The starting design is a 126-residue nanobody, modelled with all three of its binding loops (CDRs) against the strands and loops of a bacterial gamma-butyrobetaine hydroxylase-like N-terminal domain-containing protein.

Target sequence: MAPDPRVYPSDIGPSEDERNLRVVWGDGVVSEYDPRSLRILCPCAGCVDEMTGERTLKAETVERGVYPTAIHYVGQYALQFVWSDGHSTGLYTFEYLREIWDRSVHEA

Starting design: EVQLVESGGGVVQPGGSLRLSCAASGFIFKLNSMYWYRQAAGIERELIASINLFGRTKYVDSVKGRFTISRDNSENTMYLQMNSLRAEDTGLYYCAKLKPDPSAEYRVPTEENLVWGQGTLVTVSS

The predicted pose of the binder on its target:
């Protein structure tokens, strides 16, 4: 019934230093995402092979200065990022965004 | 409903200054790039300045060094400080933002992809 607070954002916006995207989750965790890292991790069919799950986007093709020009809510479960390179097909579910953060914390 | 309301236009002498405001509502202002366009009589609207959600700015050459775009996310307001105004700066000034459209594969700001305000008139005359 109620959404899982771990994957329900209460706030999304630029970080205080204006370099990263910041998400505050319903469980109180705060995550930050480097824009280029998010662009490299785009989950759309042009960036990930639908059949194998293998990432087809090559990181070296992504501009170092890439940034989102807009971020739109999609329903109550995802964000659409519109990127400065024109790319806009990535639908980042809140679960995916939380997974990216949780893995980065474990690997550090 | 998205609303963009420009204000601050007026009549000013060459070399003068004006500060335009764009009050925004009906969307999450801090997650959107914002744009200033202007339109002289008989000419298509032209992009003159942009500011992204991280505060980074771009300008066309004709206004670089004279105009400064800025934003205040706590007030949901974008600004355009216009200094050293010239007669050629006369026109209607519009603020704009990119429409949400999750079905589009590639999106850059174009007249069809933007939501527009109603404009504020700037007249530079001696």
């Amino acid at each position: 019934m109620a959404p899982d607070p771990r994957v329900y954002p209460s706030d999304i916006g630029p970080s205080e230093d204006e370099r990263n995207l910041r998400v505050v989750w319903g469980d109180g965790v705060v995550s930050e995402y480097d824009p280029r890292s998010l662009r490299i991790l785009c989950p759309c069919a042009g960036c990930v092979d639908e059949m194998t799950g293998e990432r087809t986007l090559k990181a070296e093709t992504v501009e170092r200065g890439v940034y989102p020009t807009a971020i739109h809510y999609v329903g109550q479960y995802a964000l659409q990022f519109v990127w400065s390179d024109g790319h806009s097909t990535g639908l980042y579910t809140f679960e995916y965004l939380r997974e990216i953060w949780d893995r980065s914390v474990h690997e550090a | 409903e998205v609303q963009l309301v420009e204000s601050g236009g007026g009549v000013v002498q060459p070399g003068g200054s004006l500060r335009l405001s764009c009050a925004a509502s009906g969307f999450i202002f801090k997650l959107n790039s914002m744009y200033w366009y202007r339109q002289a009589a008989g000419i298509e609207r032209e992009l003159i300045a942009s500011i992204n959600l991280f505060g980074r700015t771009k300008y066309v050459d004709s206004v670089k060094g004279r105009f400064t775009i800025s934003r205040d996310n706590s007030e949901n307001t974008m600004y355009l400080q216009m200094n050293s105004l010239r007669a050629e700066d006369t026109g209607l000034y519009y603020c704009a933002k990119l429409k949400p459209d999750p079905s589009a594969e590639y999106r850059v700001p174009t007249e069809e992809n933007l939501v527009w305000g109603q404009g504020t008139l700037v007249t530079v005359s001696s």

Numbering is sequential along each chain and follows no antibody scheme. CDR1 pairs its backbone with the target strand at Thr69 and Ile71 and reaches across to Asp11. CDR2 lies around the target's Pro68, while CDR3 runs beside the target loop carrying Gly86 and Ser88. All structures and effects described here come from computation, not experiment. Each step makes one change to the parent, the best design up to that point.

The first step is I28P, in CDR1, where the isoleucine rests against the target's Tyr73. This change is predicted to improve affinity, and the variant becomes the parent. Pro28 keeps the same partner, so the contact alone does not explain the gain. Proline restricts the backbone and may help hold the loop in its bound shape.

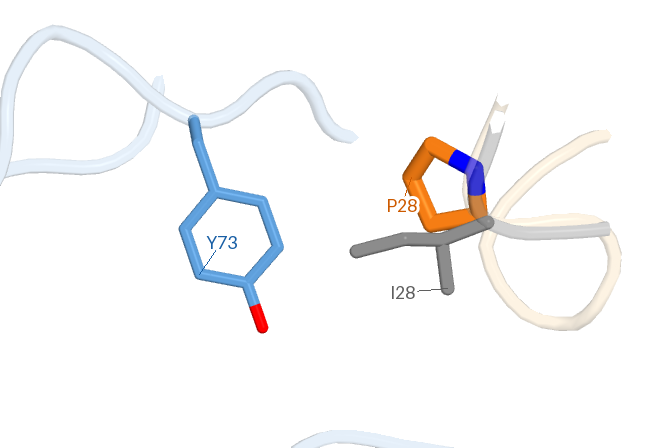
I28P beside target Tyr73, with the old side chain in gray, the new one in orange and the target in blue. These views use one predicted model apiece and draw its polar contacts as dashes; only those that persist from model to model count as bonds in the text.

K30Y replaces a CDR1 lysine that forms a salt bridge with the target's Asp11 and lies over Gly13. Were the binder to take on this change, the expected result would be weaker binding, so the parent stays. The nanobody adopts a different pose, with Tyr30 against the target's Tyr67 and Pro68. A neutral ring cannot replace the charge pair, which probably helps to orient the loop.

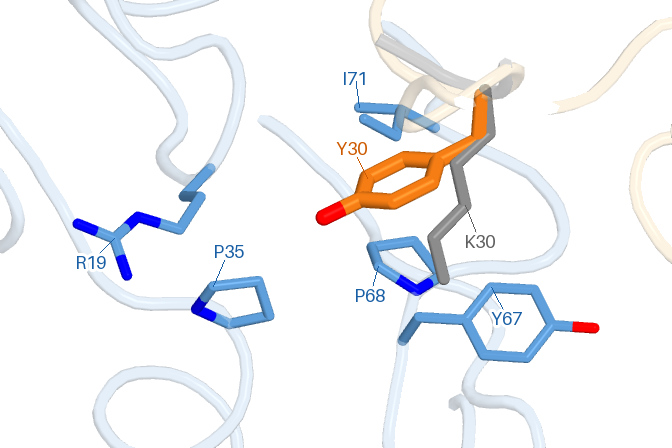
K30Y, with the old binder laid onto the new pose, near target Pro35, Tyr67 and Pro68.

K30V puts a short, branched hydrocarbon in place of the same lysine and its link to the target's Asp11. The variant's computed affinity appears far lower than the parent's. No reliable bound arrangement emerges, plausibly because valine has neither the reach nor the charge to engage the aspartate.

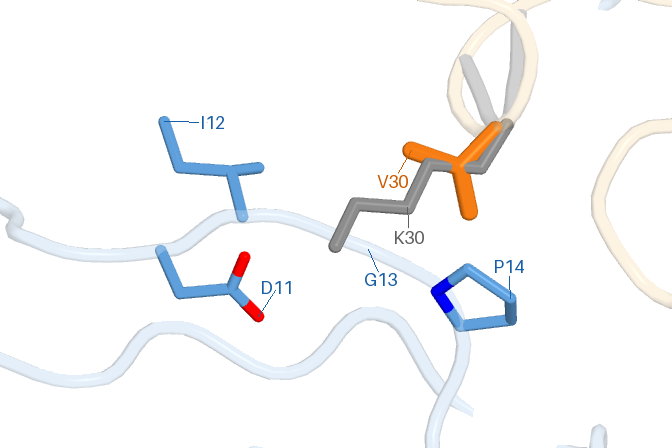
K30V, laid onto the parent's pose, beside target Asp11, Ile12, Gly13 and Pro14.

In CDR2, L53W enlarges a leucine that sits against the target's Pro68 and Ile71. In silico, this should lower affinity sharply. The variant cannot be placed on the target with confidence, which suggests that the indole is too bulky for the space leucine occupies.

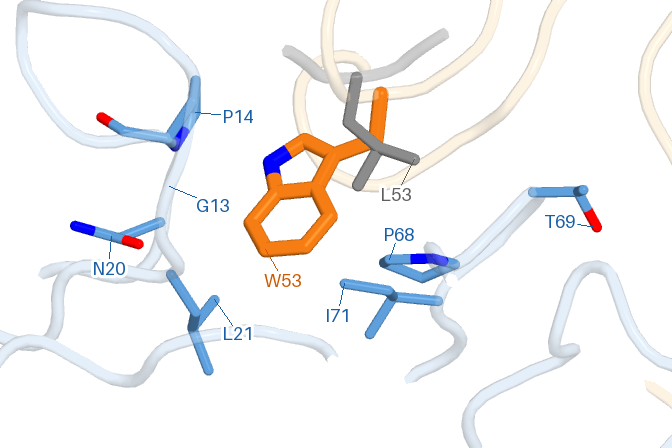
L53W among target Pro14, Leu21, Pro68, Thr69 and Ile71.

Back in CDR1, N32S shortens an asparagine that only grazes the target's Thr69, Ala70 and His72. With this change, the binder is predicted to bind far less avidly, and its position becomes uncertain. Such light contacts do not account for so large a loss. The asparagine may instead support the shape of its own loop.

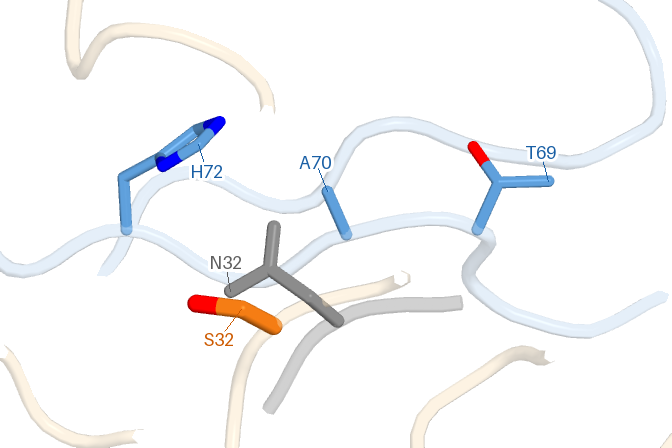
N32S next to target Thr69, Ala70 and His72.

N32F gives that lightly engaged position a large aromatic ring. The change greatly weakens modelled affinity and yields no convincing complex. Since a smaller polar residue and a larger nonpolar one both fare badly, something particular to asparagine, perhaps its amide or its backbone preferences, seems to matter here.

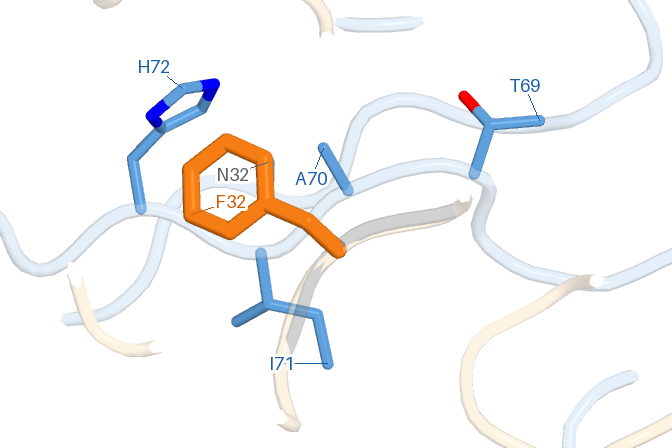
N32F along target Thr69, Ala70, Ile71 and His72.

S33R alters the next CDR1 residue, a serine that nestles against the target's Thr69 and hydrogen-bonds to its backbone through both main chain and side chain. Were the binder to carry arginine here, the predicted result would be a severe loss of binding. No dependable pose is found. Arginine removes the hydroxyl and is probably too long for a place where the two backbones approach so closely.

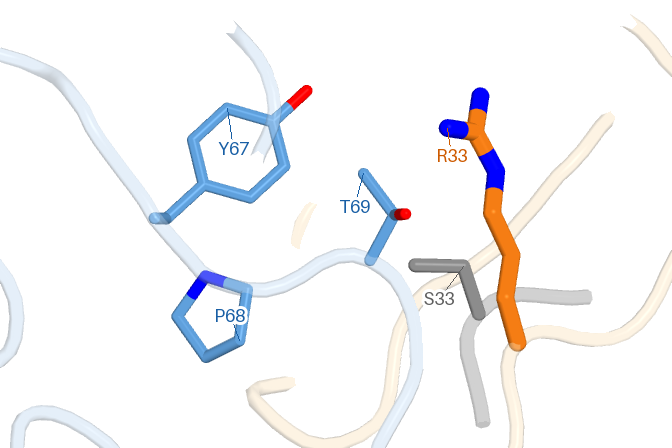
S33R near target Tyr67, Pro68 and Thr69.

K30S returns to the lysine paired with the target's Asp11, this time with a small polar replacement. Compared with the parent, the variant seemingly has far lower affinity in the calculation, and it settles into no clear position. Polarity alone evidently does not substitute for a positive charge on a long side chain.

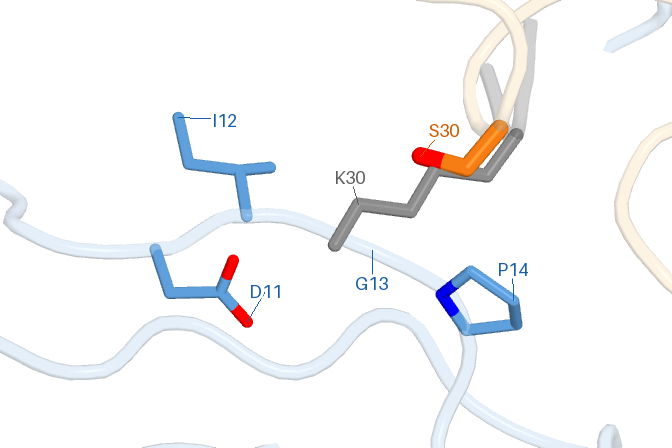
K30S beside target Asp11, Ile12, Gly13 and Pro14.

K30L retains much of the hydrocarbon with which lysine covers the target's Gly13, but drops the amino group that meets Asp11. In silico, affinity should fall steeply. The binding mode is again unresolved, pointing to the salt bridge as the more important part of what lysine offers.

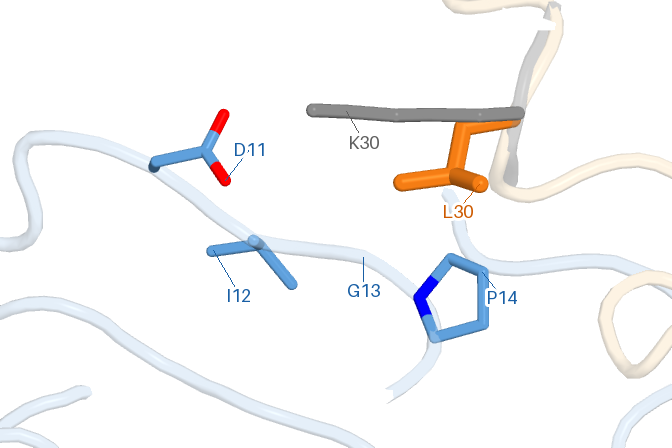
K30L, laid onto the parent's pose, with target residues Asp11 to Pro14.

L53K brings a charge to the CDR2 leucine that touches the target's Pro68 and Ile71. With lysine here, the binder is expected to hold the target much less avidly. The model gives no trustworthy placement, and a likely reason is the cost of stripping water from a charged group against nonpolar partners. Taken with the tryptophan variant, this suggests a need for a hydrophobic residue of moderate size.

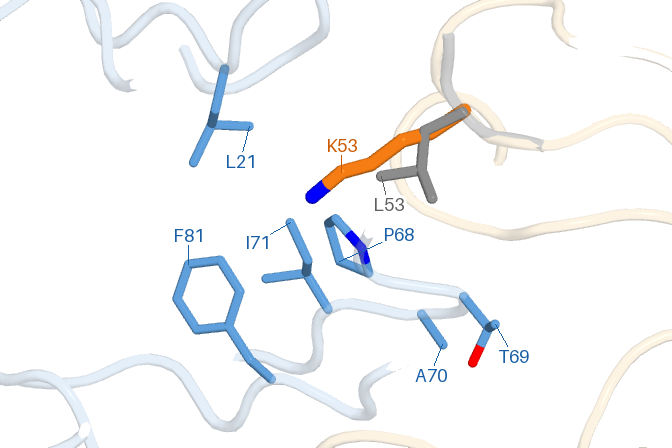
L53K, laid onto the parent's pose, among target Leu21, Pro68, Ile71 and Phe81.

L31F changes a CDR1 leucine that, in the parent, fits among the target's Ile12, Ile71 and Tyr73 while its backbone hydrogen-bonds to that of Ile71. The prediction is that this weakens affinity greatly. No well-defined complex results. Phenylalanine is also hydrophobic, but its broad, rigid ring may not fit without pushing the paired backbones apart.

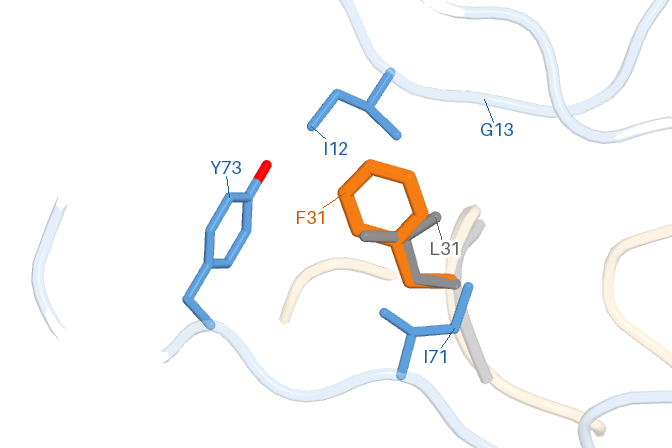
L31F among target Ile12, Gly13, Ile71 and Tyr73.

L31H exchanges the same leucine, in its largely nonpolar surroundings, for a smaller and more polar ring than phenylalanine's. Were the binder to adopt it, the computed result would be a heavy loss of binding. The pose is left in doubt, perhaps because histidine combines an unsuitable flat shape with nitrogens that need hydrogen-bonding partners.

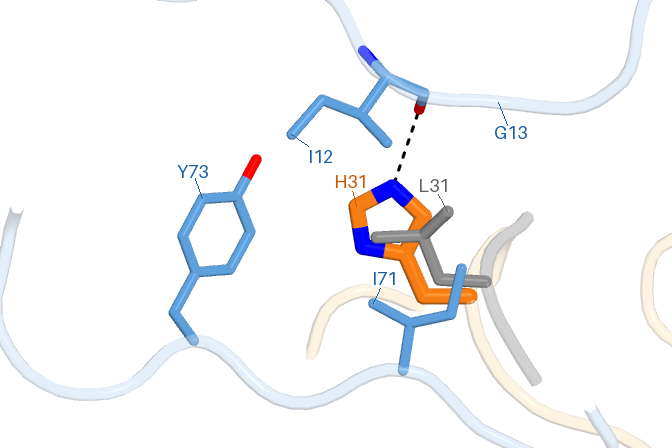
L31H facing target Ile12, Gly13, Ile71 and Tyr73.

L31I preserves the size and chemistry of the leucine against the target's Ile12, Ile71 and Tyr73, moving only its branch point. The variant's predicted affinity appears lower than the parent's, though the drop is smaller than with either ring. Ile31 keeps Ile12, Ile71 and the backbone bond but loses Tyr73, and a new contact between the binder's Phe54 and the target's Arg19 does not compensate. Leucine's particular shape seems to span this patch better.

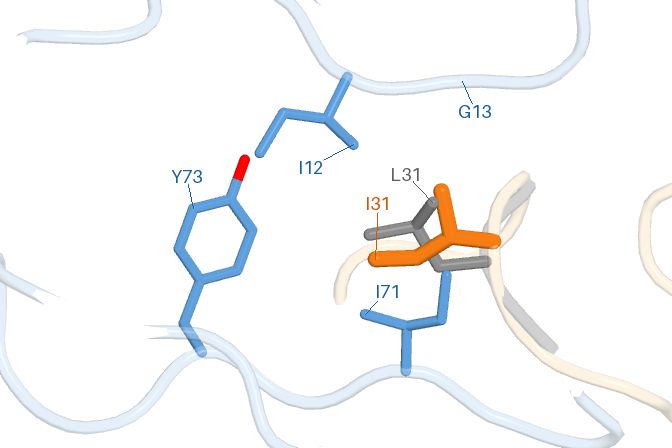
L31I with target Ile12, Gly13, Ile71 and Tyr73.

F54Y adds a hydroxyl to the CDR2 phenylalanine, which is surrounded by the target's Pro14, Glu18, Asn20, Pro35, Tyr67 and Pro68. In silico, the change should reduce affinity drastically. The variant has no secure placement. A ring so enclosed may have no room at its tip for another atom, or no suitably positioned partner for a buried hydroxyl.

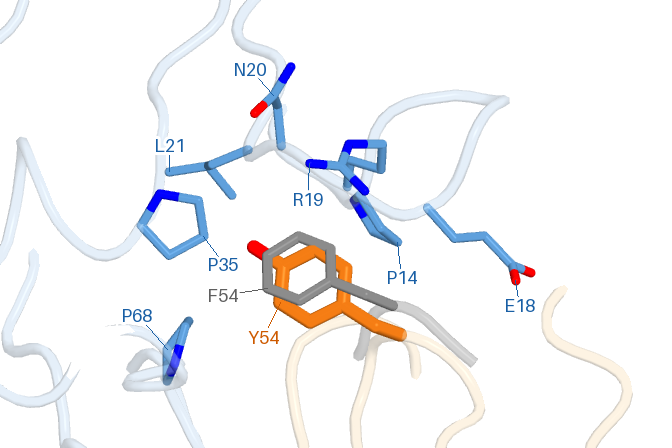
F54Y amid target Pro14, Glu18, Asn20, Pro35 and Pro68.

K30F puts a wholly nonpolar ring where the binder's lysine meets the target's Asp11 and Gly13. With it, the modelled binder may well bind far less avidly. As with tyrosine, the pose changes, and Phe30 lies against the target's Pro35, Tyr67 and Pro68. Every replacement tried here removes the positive charge and fares worse, consistent with the salt bridge anchoring the parent's orientation.

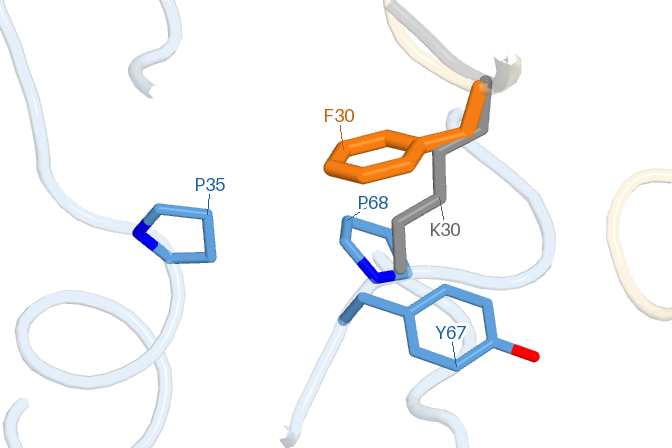
K30F, with the old binder laid onto the new pose, beside target Pro35, Tyr67 and Pro68.

In CDR3, P100R replaces a proline that leans on the target's His72. This change improves predicted affinity and is carried forward, joining Pro28 in the parent. Arg100 maintains the His72 contact and adds a hydrogen bond to the backbone of the target's Tyr73, while the backbone of the binder's Tyr106 gains one to the target's Ser88. The benefit probably comes from arginine reaching a strand that proline cannot donate a hydrogen bond to, perhaps helped by a small adjustment of the loop.

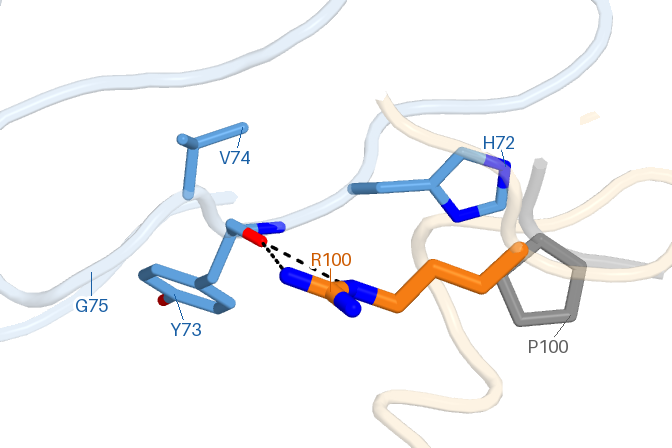
P100R along target His72, Tyr73, Val74 and Gly75.

Y106R acts on that CDR3 tyrosine, which covers the target's Gly86 and bonds through its backbone to Ser88. Were the new parent to take on this change, binding would be expected to weaken, so it is not kept. Arg106 still touches Gly86, but the bond to Ser88 disappears. The binder's Leu53 and Arg107 also lose their packing against the target's Thr69 and Ser88, respectively. The aromatic ring may help seat the loop, and a new charge beside Arg107 may unsettle it.

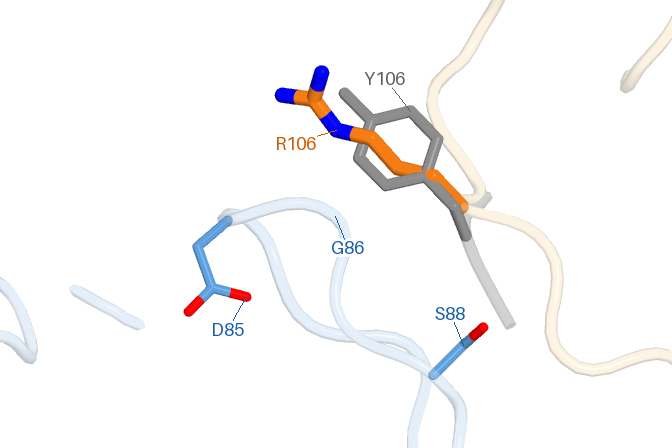
Y106R near target Asp85, Gly86 and Ser88.

D101F swaps in a bulky hydrophobic residue for a CDR3 aspartate whose backbone hydrogen-bonds to the target's Gln80. Seemingly, the variant's computed affinity lies far below the parent's. Phe101 hardly reaches Gln80, and the binder's Leu53, Glu105 and Tyr106 come away from the target's Thr89, Gly86 and Thr69 (Glu105 from the first, Tyr106 from the second and Leu53 from the third), although its Phe54 picks up the target's Leu21. Such scattered losses suggest that aspartate helps maintain the conformation of CDR3.

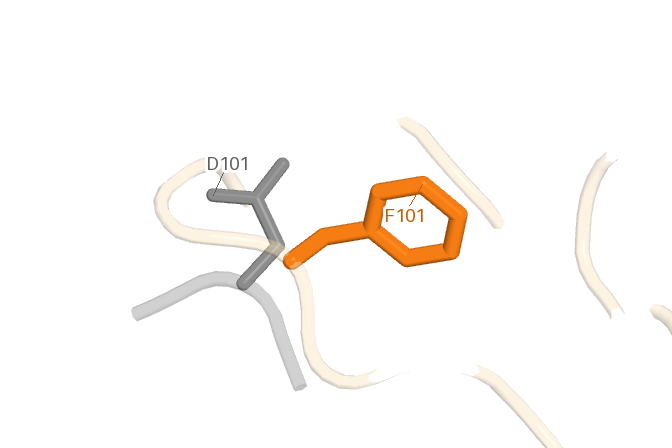
D101F, with no target residue near enough to be drawn.

R107V shortens a CDR3 arginine that lies against the target's Val82 and Ser88 and pairs its backbone with Gly86. In silico, this should raise affinity, and the change is kept. Val107 makes the same contacts, so they do not explain the difference. Valine favors an extended backbone and may supply the same packing without the cost of immobilizing a long, charged side chain.

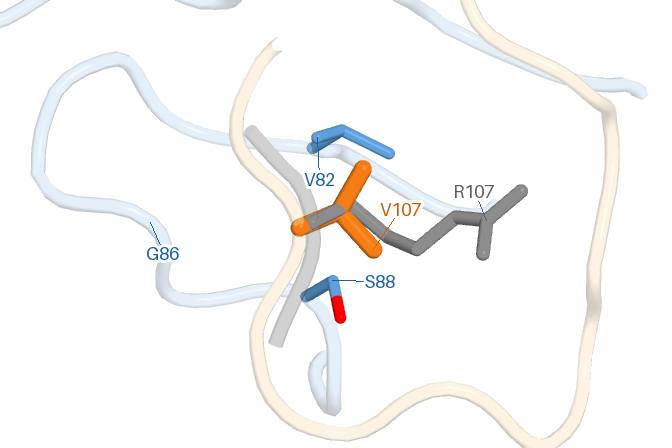
R107V beside target Val82, Gly86 and Ser88.

The best design overall combines I28P, P100R and R107V. It is predicted to bind far better than the starting design, and its interface is modelled with confidence.

Final design: EVQLVESGGGVVQPGGSLRLSCAASGFPFKLNSMYWYRQAAGIERELIASINLFGRTKYVDSVKGRFTISRDNSENTMYLQMNSLRAEDTGLYYCAKLKRDPSAEYVVPTEENLVWGQGTLVTVSS

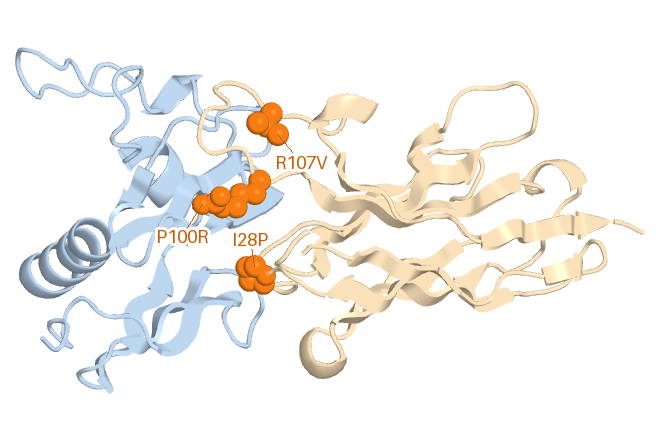
The whole final complex, with the target in pale blue, the binder in pale orange and the side chains that differ from the start as orange spheres.

Against this target, the predictions favor a binder that preserves a close fit in CDR1 and CDR2. That means Lys30 for the salt bridge to the target's Asp11, Leu31 for the patch formed by the target's Ile12, Ile71 and Tyr73, and the small hydroxyl of Ser33 at the backbone of the target's Thr69. Asn32 is preferred as well, despite its slight contact. In CDR2, they favor the medium-sized, nonpolar Leu53 against the target's Pro68, and the unsubstituted ring of Phe54 among the target's Pro14, Pro35 and Pro68.

The predicted gains lie around this core and retain each position's existing partners: proline at binder position 28, a long hydrogen-bond donor at 100 and a compact, branched residue at 107. Keeping Asp101 and Tyr106 appears to protect the backbone hydrogen bonds of CDR3. The predictions disfavor removing the charge at 30, placing rings at 31, 32 or 101, introducing long, charged side chains at 33, 53 or 106, and adding bulk at 53 or even a hydroxyl at 54.